# Shaping a minibinder for a DUF433 protein

The binder covers a largely helical surface of a DUF433 domain-containing protein from Bacillota, where nonpolar side chains mingle with charged ones. It is a 91-residue minibinder with four helices.

Target sequence: MIPPIRLYLDSFYFMVGRMVIMETEKEIVDYFGRILKEYNSAVSMNTKILGNMPVMKGTRIPVSLIVACFRDGMALEEISNSYNVTLEDIEIAMNFVIKLLDFPFQN

Starting binder: MKEKERRKILRKILREFFEILFDMAEKNKKISAKVVAKFFISEIKSLEKREGIDGFSKKQIKRMFMIVLLLFGVDPEDIKEALKALDEILE

Predicted complex (target, then binder):
Amino acid sequence: MIPPIRLYLDSFYFMVGRMVIMETEKEIVDYFGRILKEYNSAVSMNTKILGNMPVMKGTRIPVSLIVACFRDGMALEEISNSYNVTLEDIEIAMNFVIKLLDFPFQN
Amino acid sequence: MKEKERRKILRKILREFFEILFDMAEKNKKISAKVVAKFFISEIKSLEKREGIDGFSKKQIKRMFMIVLLLFGVDPEDIKEALKALDEILE
């Protein structure tokens, strides 16, 4: 059974709740958690899997590793075959990262 | 800023800054919080120059930095240290 989206968010907030957070840091954490929920069809986060890293859902493959492969010039098909992750999931994960990096440009 | 231009800038941030953070992860994250913050500031300033951006605000820079650290799964206490180092550099 796949855990509900709420449980993923609770794990994320539990992880960050162990540090002293200023108001500006809280807004970033809240945004990150909201975007995690929005893209949870392909991306998940569980503190028991690679600590705090977002991963491709159902795997131990960090989203950051997928991004690094793309940065290094790998075709998406090559990444998909190398890590046994669908092209659709890779595209969703890339959009997740782009959506996160959009936050600094929001008011 | 137009959405198309913003996505182009975001892709640039994705390519260049993640290269540094990925190298840090491969090298067992021994790089100090101050060094990480200095590299990030350097990359942001370079991006500003290349894209003709009239400077990101301190708030924008802090947002970018924390989001990237969260993406790489940096431990919360290390994030706190890194943000403190960033604030000192931006002062």

Every structure here is a model, and every verdict on binding is a prediction drawn from the modeled interface, with nothing measured. Each design is compared with the reference, the best design so far, which is initially the starting binder. Residues belong to the binder unless marked as the target's.

## Design 1

Problem: Claim: mutating Ile13 to Tyr and Glu19 to Ala gives a better predicted binder than the reference. Agree or disagree?

Solution: Disagree; it is about equal, and the reference stays. Both positions lie in helix 1. Neither Ile13 nor Tyr13 touches the target consistently, and Ala19 lies against target Arg71 as Glu19 does, so the negative charge appears dispensable here.

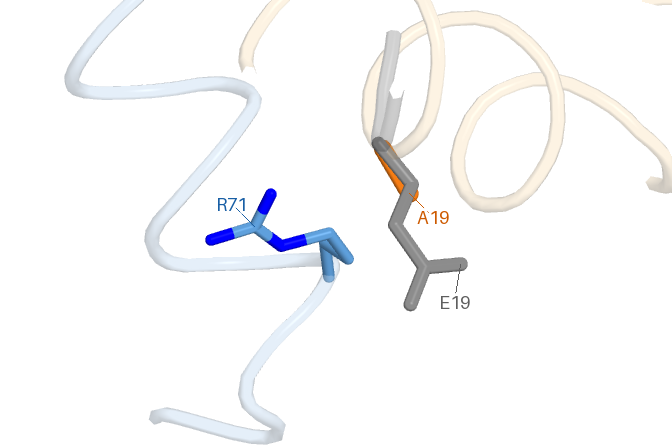
Glu19 to Ala beside target Arg71, with the old side chain gray, the new one orange and the target's residues blue. These views use one predicted model apiece and draw its polar contacts as dashes; the discussion ignores those that don't recur across predictions.

## Design 2

Problem: Are Met64 to Phe and Phe72 to Ile, both in helix 3, predicted to improve on the reference?

Solution: Yes, an improvement, and this becomes the reference. Met64 rests on target Pro104, while Phe64 also reaches target Phe105, plausibly because a flat ring suits these two cyclic side chains. Position 72 gives up target Ser64 and only grazes target Met53. Lys62 also gains a hydrogen bond to target Thr24. Neither mutation can be credited alone.

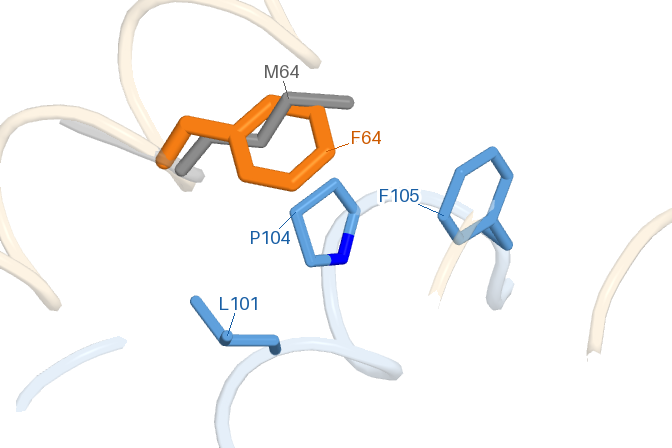
Met64 to Phe with target Leu101, Pro104 and Phe105.

## Design 3

Problem: Is predicted binding gained or reduced with Ile67 to Leu and Gly73 to Gln?

Solution: Greatly reduced, and the model cannot place the binder reliably. In the reference, Ile67 of helix 3 sits against target Leu100 and Phe103, and Gly73, in a loop, skims target Asn52 and Met53. Leucine's different branching may fit poorly, or the loop may need glycine's flexibility.

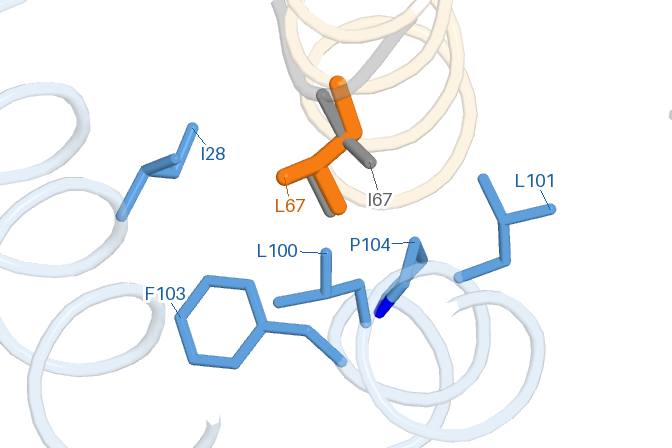
Ile67 to Leu with target Ile28, Leu100 and Phe103.

## Design 4

Problem: Following Ile72 to Leu and Pro76 to Asp, how does predicted binding compare with the reference?

Solution: It is comparable, so the reference stays. Leu72, like Ile72, only brushes the target. In helix 4, Asp76 loses the proline's contacts with target Met15 and Met19, and the hydrogen bonds from Lys62 to target Thr24 and Asp75 to target Asn52 disappear. These contacts seem to contribute little.

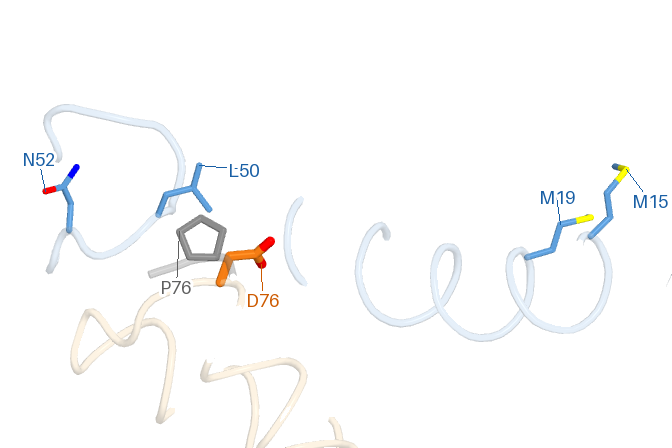
Pro76 to Asp near target Met15 and Met19.

## Design 5

Problem: Claim: Ile9 to Pro with Leu70 to Lys improves predicted binding. Agree or disagree?

Solution: Disagree; it is far worse, with no dependable binding arrangement. In the reference, Ile9 touches target Phe105 and Leu70 leans on target Phe32. Proline can disrupt helix 1, while lysine brings a charge from helix 3 toward a nonpolar patch. Either could explain the loss.

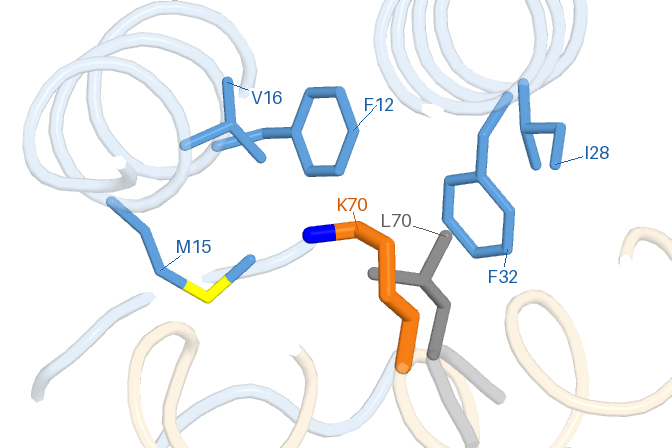
Leu70 to Lys, laid onto the earlier design's pose, near target Ile28 and Phe32.

## Design 6

Problem: Would you expect Ile9 to Val and Asp75 to Glu to improve on the reference?

Solution: No, the prediction is roughly equal, and the reference stays. The shorter Val9 scarcely reaches target Phe105, while Glu75 preserves the loop's hydrogen bond to target Asn52. Full contact from position 9 appears optional.

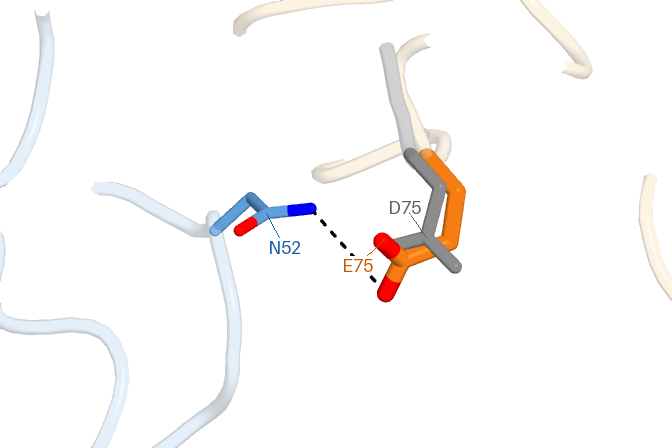
Asp75 to Glu beside target Asn52.

## Design 7

Problem: With Phe56 to His and Lys59 to Arg, is binding predicted to be gained or reduced?

Solution: Sharply reduced, and the binder's placement becomes uncertain. In the reference, loop residue Phe56 meets target Phe105, and Lys59 of helix 3 lightly touches target Glu27 and Asn107. Arginine keeps the charge, so the more polar histidine is a plausible but unproven cause.

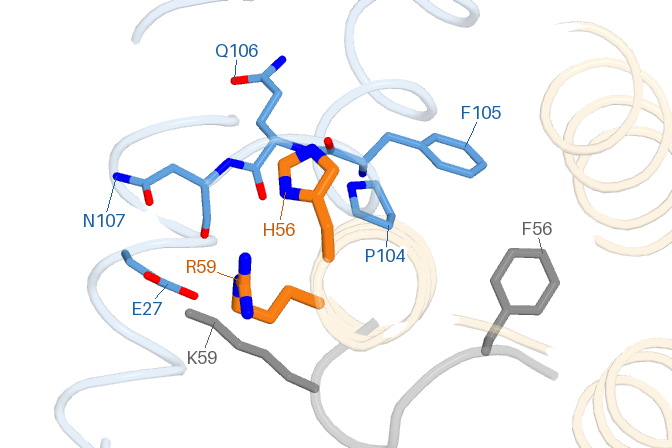
Phe56 to His and Lys59 to Arg, laid onto the earlier design's pose, near target Glu27, Phe105 and Asn107.

## Design 8

Problem: After Ile41 to Leu and Arg63 to Lys, how does the binder compare with the reference?

Solution: It is predicted to bind comparably, and the reference stays. Position 41, in helix 2, has no lasting target contact either way. In helix 3, Lys63 loses arginine's salt bridge to target Glu27 and two of its three hydrogen bonds to the target backbone, but still lies along target Ile28, Phe103 and Pro104. A long, positive side chain may be enough, perhaps helped by new contacts elsewhere, such as Phe64 with target Leu101.

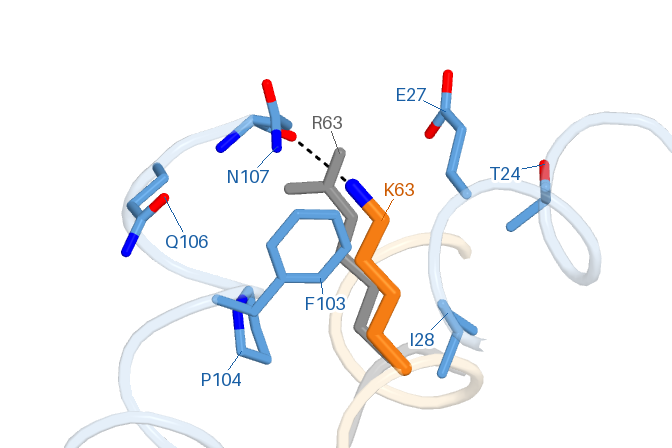
Arg63 to Lys with target Glu27, Ile28, Phe103 and Pro104.

## Design 9

Problem: Claim: the variant with Arg15 to Leu and Ile67 to Val is a better predicted binder. Agree or disagree?

Solution: Disagree; it is worse. Arg15 of helix 1 only grazes target Arg71, whereas Leu15 settles against target Phe70 and Arg71. Val67 keeps target Leu100 and Phe103 and adds target Leu101. However, the binder shifts, and Gln60 loses its hydrogen bond to the backbone of target Pro104. The smaller valine may seat helix 3 less well.

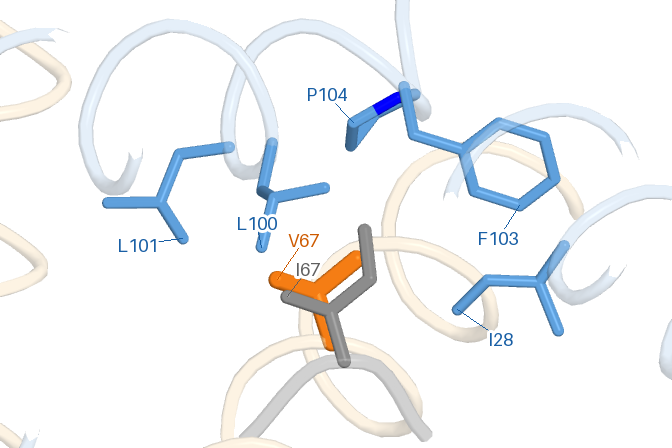
Ile67 to Val with target Leu100, Leu101 and Phe103.

## Design 10

Problem: Is the variant with Asp54 to Pro and Phe64 to Leu predicted to be an improvement?

Solution: No, a step backward. Loop position 54 has no regular target contact before or after. Leu64 keeps target Pro104 but loses target Phe105, which suggests that the ring's reach matters, although proline could also distort the loop.

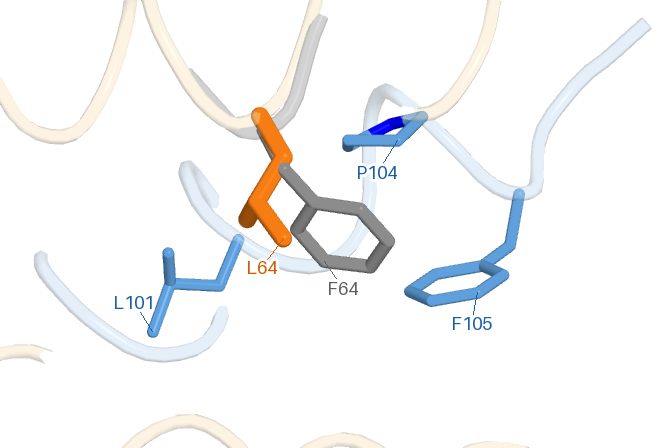
Phe64 to Leu with target Leu101, Pro104 and Phe105.

## Design 11

Problem: Do Arg63 to His and Met66 to Trp bring a gain or a reduction in predicted binding?

Solution: A large reduction. His63 keeps its nonpolar contacts but loses the salt bridge to target Glu27 and all its hydrogen bonds to the target backbone. Trp66 adds target Met19 and Val29 to methionine's partners, target Glu25 and Ile28. Yet Ile67 loses target Phe103 and Leu71 loses target Phe32, so the bulky ring may pry helix 3 away.

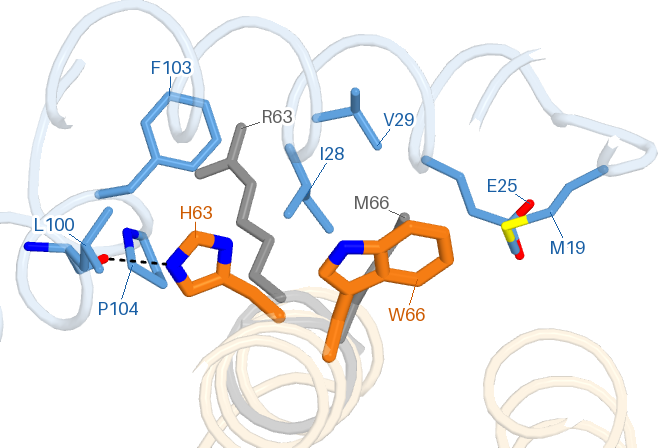
Arg63 to His and Met66 to Trp with target Met19, Glu25, Ile28 and Phe103.

## Design 12

Problem: Following Arg6 to Ser and Ile67 to Val, how does modeled binding compare with the reference?

Solution: It is far worse, and no trustworthy complex emerges. Serine is too short and uncharged to replace Arg6 of helix 1, which pairs with target Asp102 and touches target Phe105. Valine trims the side chain facing target Leu100 and Phe103. Val67 also appears in design 9, so losing the salt bridge may compound a poor fit.

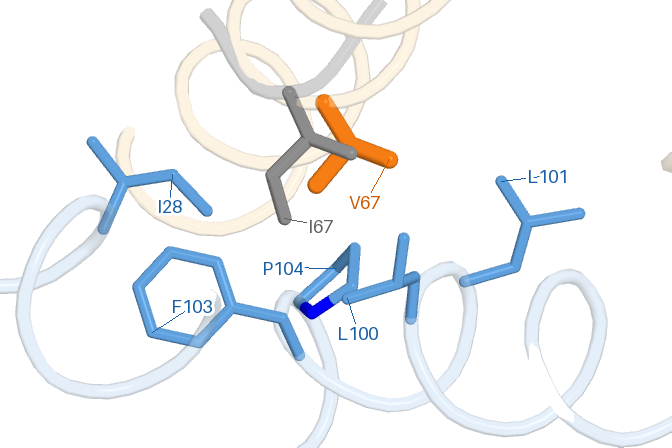
Ile67 to Val near target Ile28, Leu100 and Phe103.

## Design 13

Problem: Claim: Phe64 to Trp with Leu70 to Ile is predicted to bind better than the reference. Agree or disagree?

Solution: Disagree; it is worse. Trp64 keeps target Pro104 and Phe105 and adds both packing and a backbone hydrogen bond with target Leu101. Ile70 still meets target Phe32. These contacts do not explain the decline; tryptophan's bulk or isoleucine's branching may fit less comfortably.

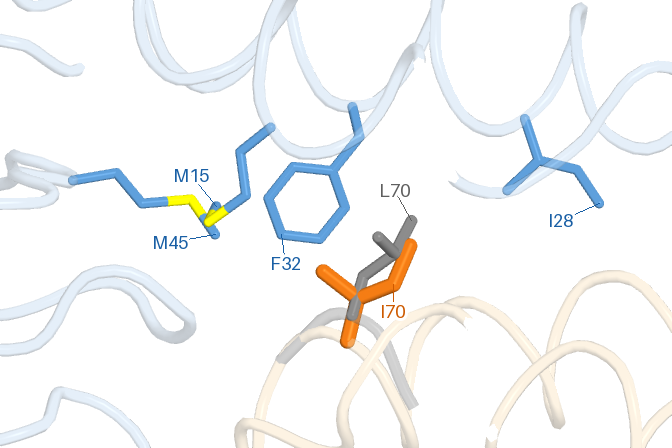
Leu70 to Ile with target Met15, Ile28 and Phe32.

## Design 14

Problem: Do Gln60 to Tyr and Arg63 to Lys give a predicted improvement?

Solution: No, a long step backward. In helix 3, Tyr60 touches target Pro104 and Phe105 but loses glutamine's hydrogen bond to the backbone of target Pro104. Lys63 pairs with target Glu27 but loses target Phe103 and all hydrogen bonds to the target backbone. Since design 8 tolerates Lys63, suspicion falls on tyrosine or the combination.

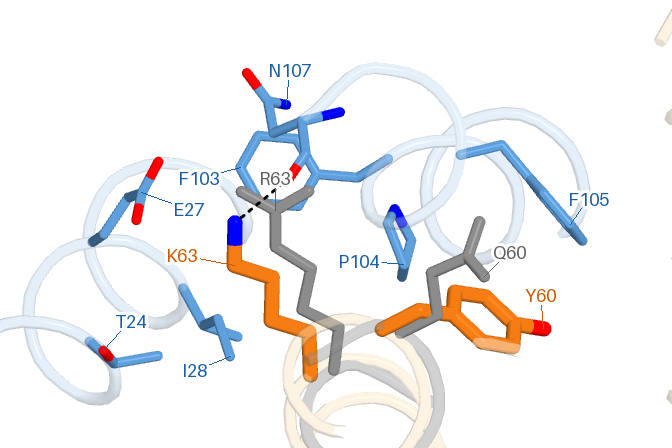
Arg63 to Lys and Gln60 to Tyr with target Glu27, Phe103, Pro104 and Phe105.

## Design 15

Problem: Is predicted binding gained or reduced with Ile13 to Asn and Asp75 to Asn?

Solution: Neither; it is about unchanged, and the reference stays. Ile13 touches target Phe105 in this reference, and Asp75 hydrogen-bonds to target Asn52. The asparagines keep neither contact, suggesting that both are peripheral.

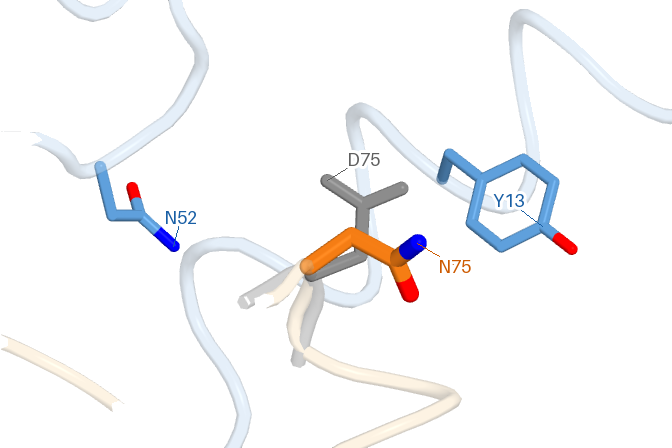
Asp75 to Asn near target Tyr13 and Asn52.

## Design 16

Problem: With Leu10 to Arg and Phe56 to Leu, how does the binder compare with the reference?

Solution: It is predicted to bind better and becomes the reference. Leu10 of helix 1 lies against target Leu101, Asp102 and Phe105. Arg10 keeps target Leu101 and takes over the salt bridge to target Asp102 from Arg6, so its long stem and charged tip seem to suit this mixed patch. Leu56 only brushes target Phe105, while Phe64 gains target Leu101. The two mutations' contributions cannot be separated.

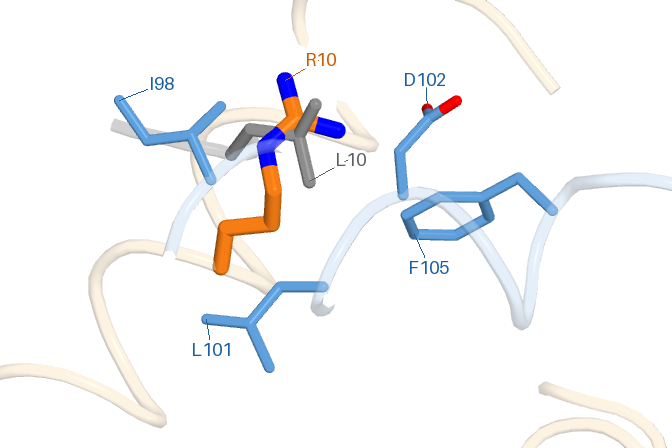
Leu10 to Arg with target Leu101, Asp102 and Phe105.

## Design 17

Problem: Claim: Phe64 to Leu with Leu70 to Met raises predicted affinity. Agree or disagree?

Solution: Disagree; it falls. Met70 preserves contact with target Phe32, but Leu64 loses target Leu101 and Phe105, keeping only target Pro104. Gln60 also loses its hydrogen bond to the target backbone. Together with design 10, this points to leucine being a poor substitute for Phe64.

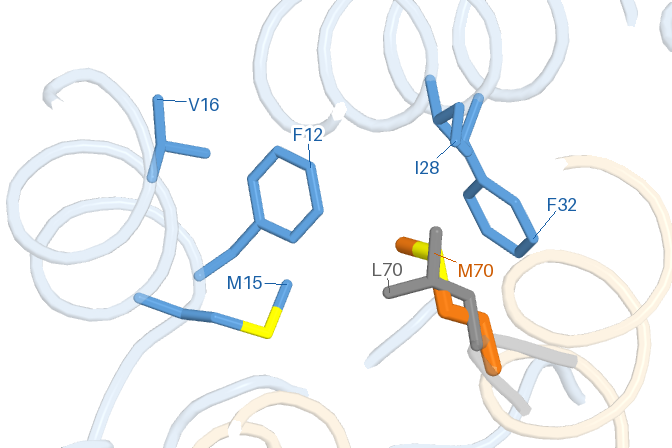
Leu70 to Met with target Met15, Ile28 and Phe32.

## Design 18

Problem: Are Arg10 to Tyr and Lys80 to Trp expected to improve on the reference?

Solution: No, a step backward. Tyr10 touches target Phe105 but gives up target Leu101 and the salt bridge to target Asp102, which passes to Arg11. In helix 4, Lys80 only skims target Val20, whereas Trp80 rests on target Met19 and Glu25. That added contact may not make up for the rearrangement along helix 1.

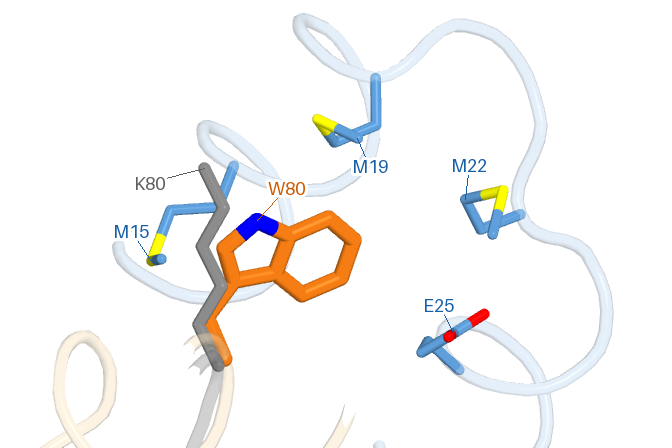
Lys80 to Trp near target Met19 and Glu25, with the old binder laid onto the new pose.

## Design 19

Problem: Is modeled binding gained or reduced with Phe17 to Ile and Phe22 to Val?

Solution: Gained, and this becomes the reference. Ile17 reaches target Leu101, whereas Phe17 has no consistent partner. Position 22 moves from target Ser64 and Leu65 to target Val67, Ala68 and Arg71. Ile13 and Leu14 replace Met1, Arg6 and Ile9 against target Phe105, and Phe18 gains target Met94. Together, the smaller side chains may let helix 1 settle more snugly.

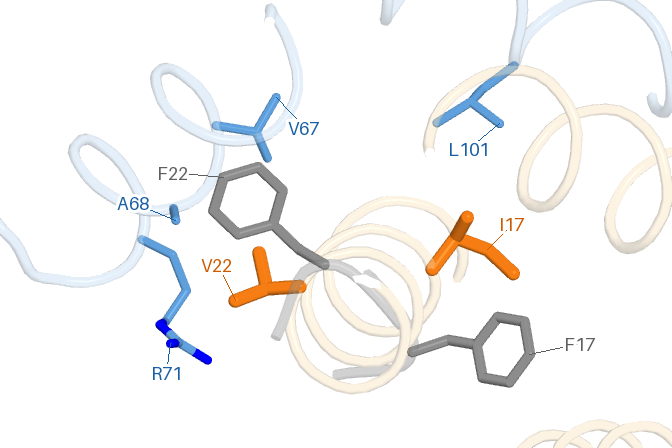
Phe22 to Val and Phe17 to Ile with target Val67, Ala68, Arg71 and Leu101, with the old binder laid onto the new pose.

## What this target wants from a binder

Design 19 is the best overall and is predicted to bind far better than the starting binder, with a confidently modeled interface. It carries the mutations of designs 2, 16 and 19.

Final binder: MKEKERRKIRRKILREIFEILVDMAEKNKKISAKVVAKFFISEIKSLEKREGIDGLSKKQIKRFFMIVLLLIGVDPEDIKEALKALDEILE

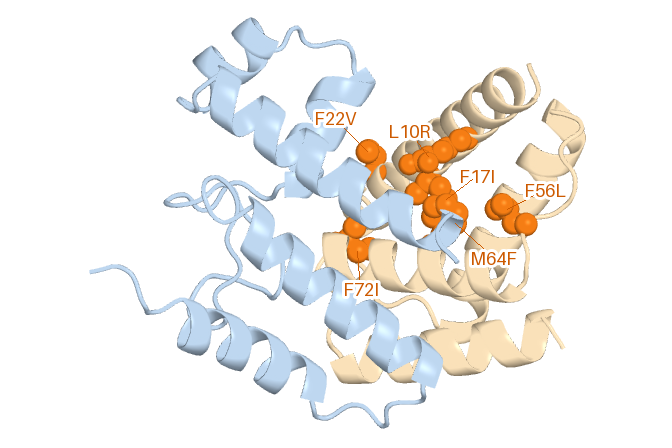
The whole final complex, with the target pale blue, the binder pale orange and side chains that differ from the start as orange spheres.

The predictions favor closely fitted nonpolar side chains on helices 1 and 3. Phe64 spans target Leu101, Pro104 and Phe105, Ile67 meets target Leu100 and Phe103, and Leu70 and Leu71 cover target Phe32. Every design that replaces Phe64, Ile67 or Leu70 fares worse, although always alongside a second mutation. On helix 1, Leu14 and Phe18 cover target Leu101, and the compact pair Ile17 and Val22 is preferred to two phenylalanines.

Around this core, the models favor long, positive side chains: Arg10 for target Asp102, and Arg63 near target Glu27, where lysine can also serve. Gln60 supplies a hydrogen bond to the target backbone, and Glu19 and Glu26 pair with target Arg71 in the final model. Positions 9, 13, 41, 72, 75 and 76 tolerate some substitutions.

The predictions argue against proline within helix 1, charge facing target Phe32, histidine at 56 or 63, and large rings at 60 or 66, though none is tested alone. Added contacts often accompany weaker predicted binding, so the fit of the core appears to matter more than extra bulk.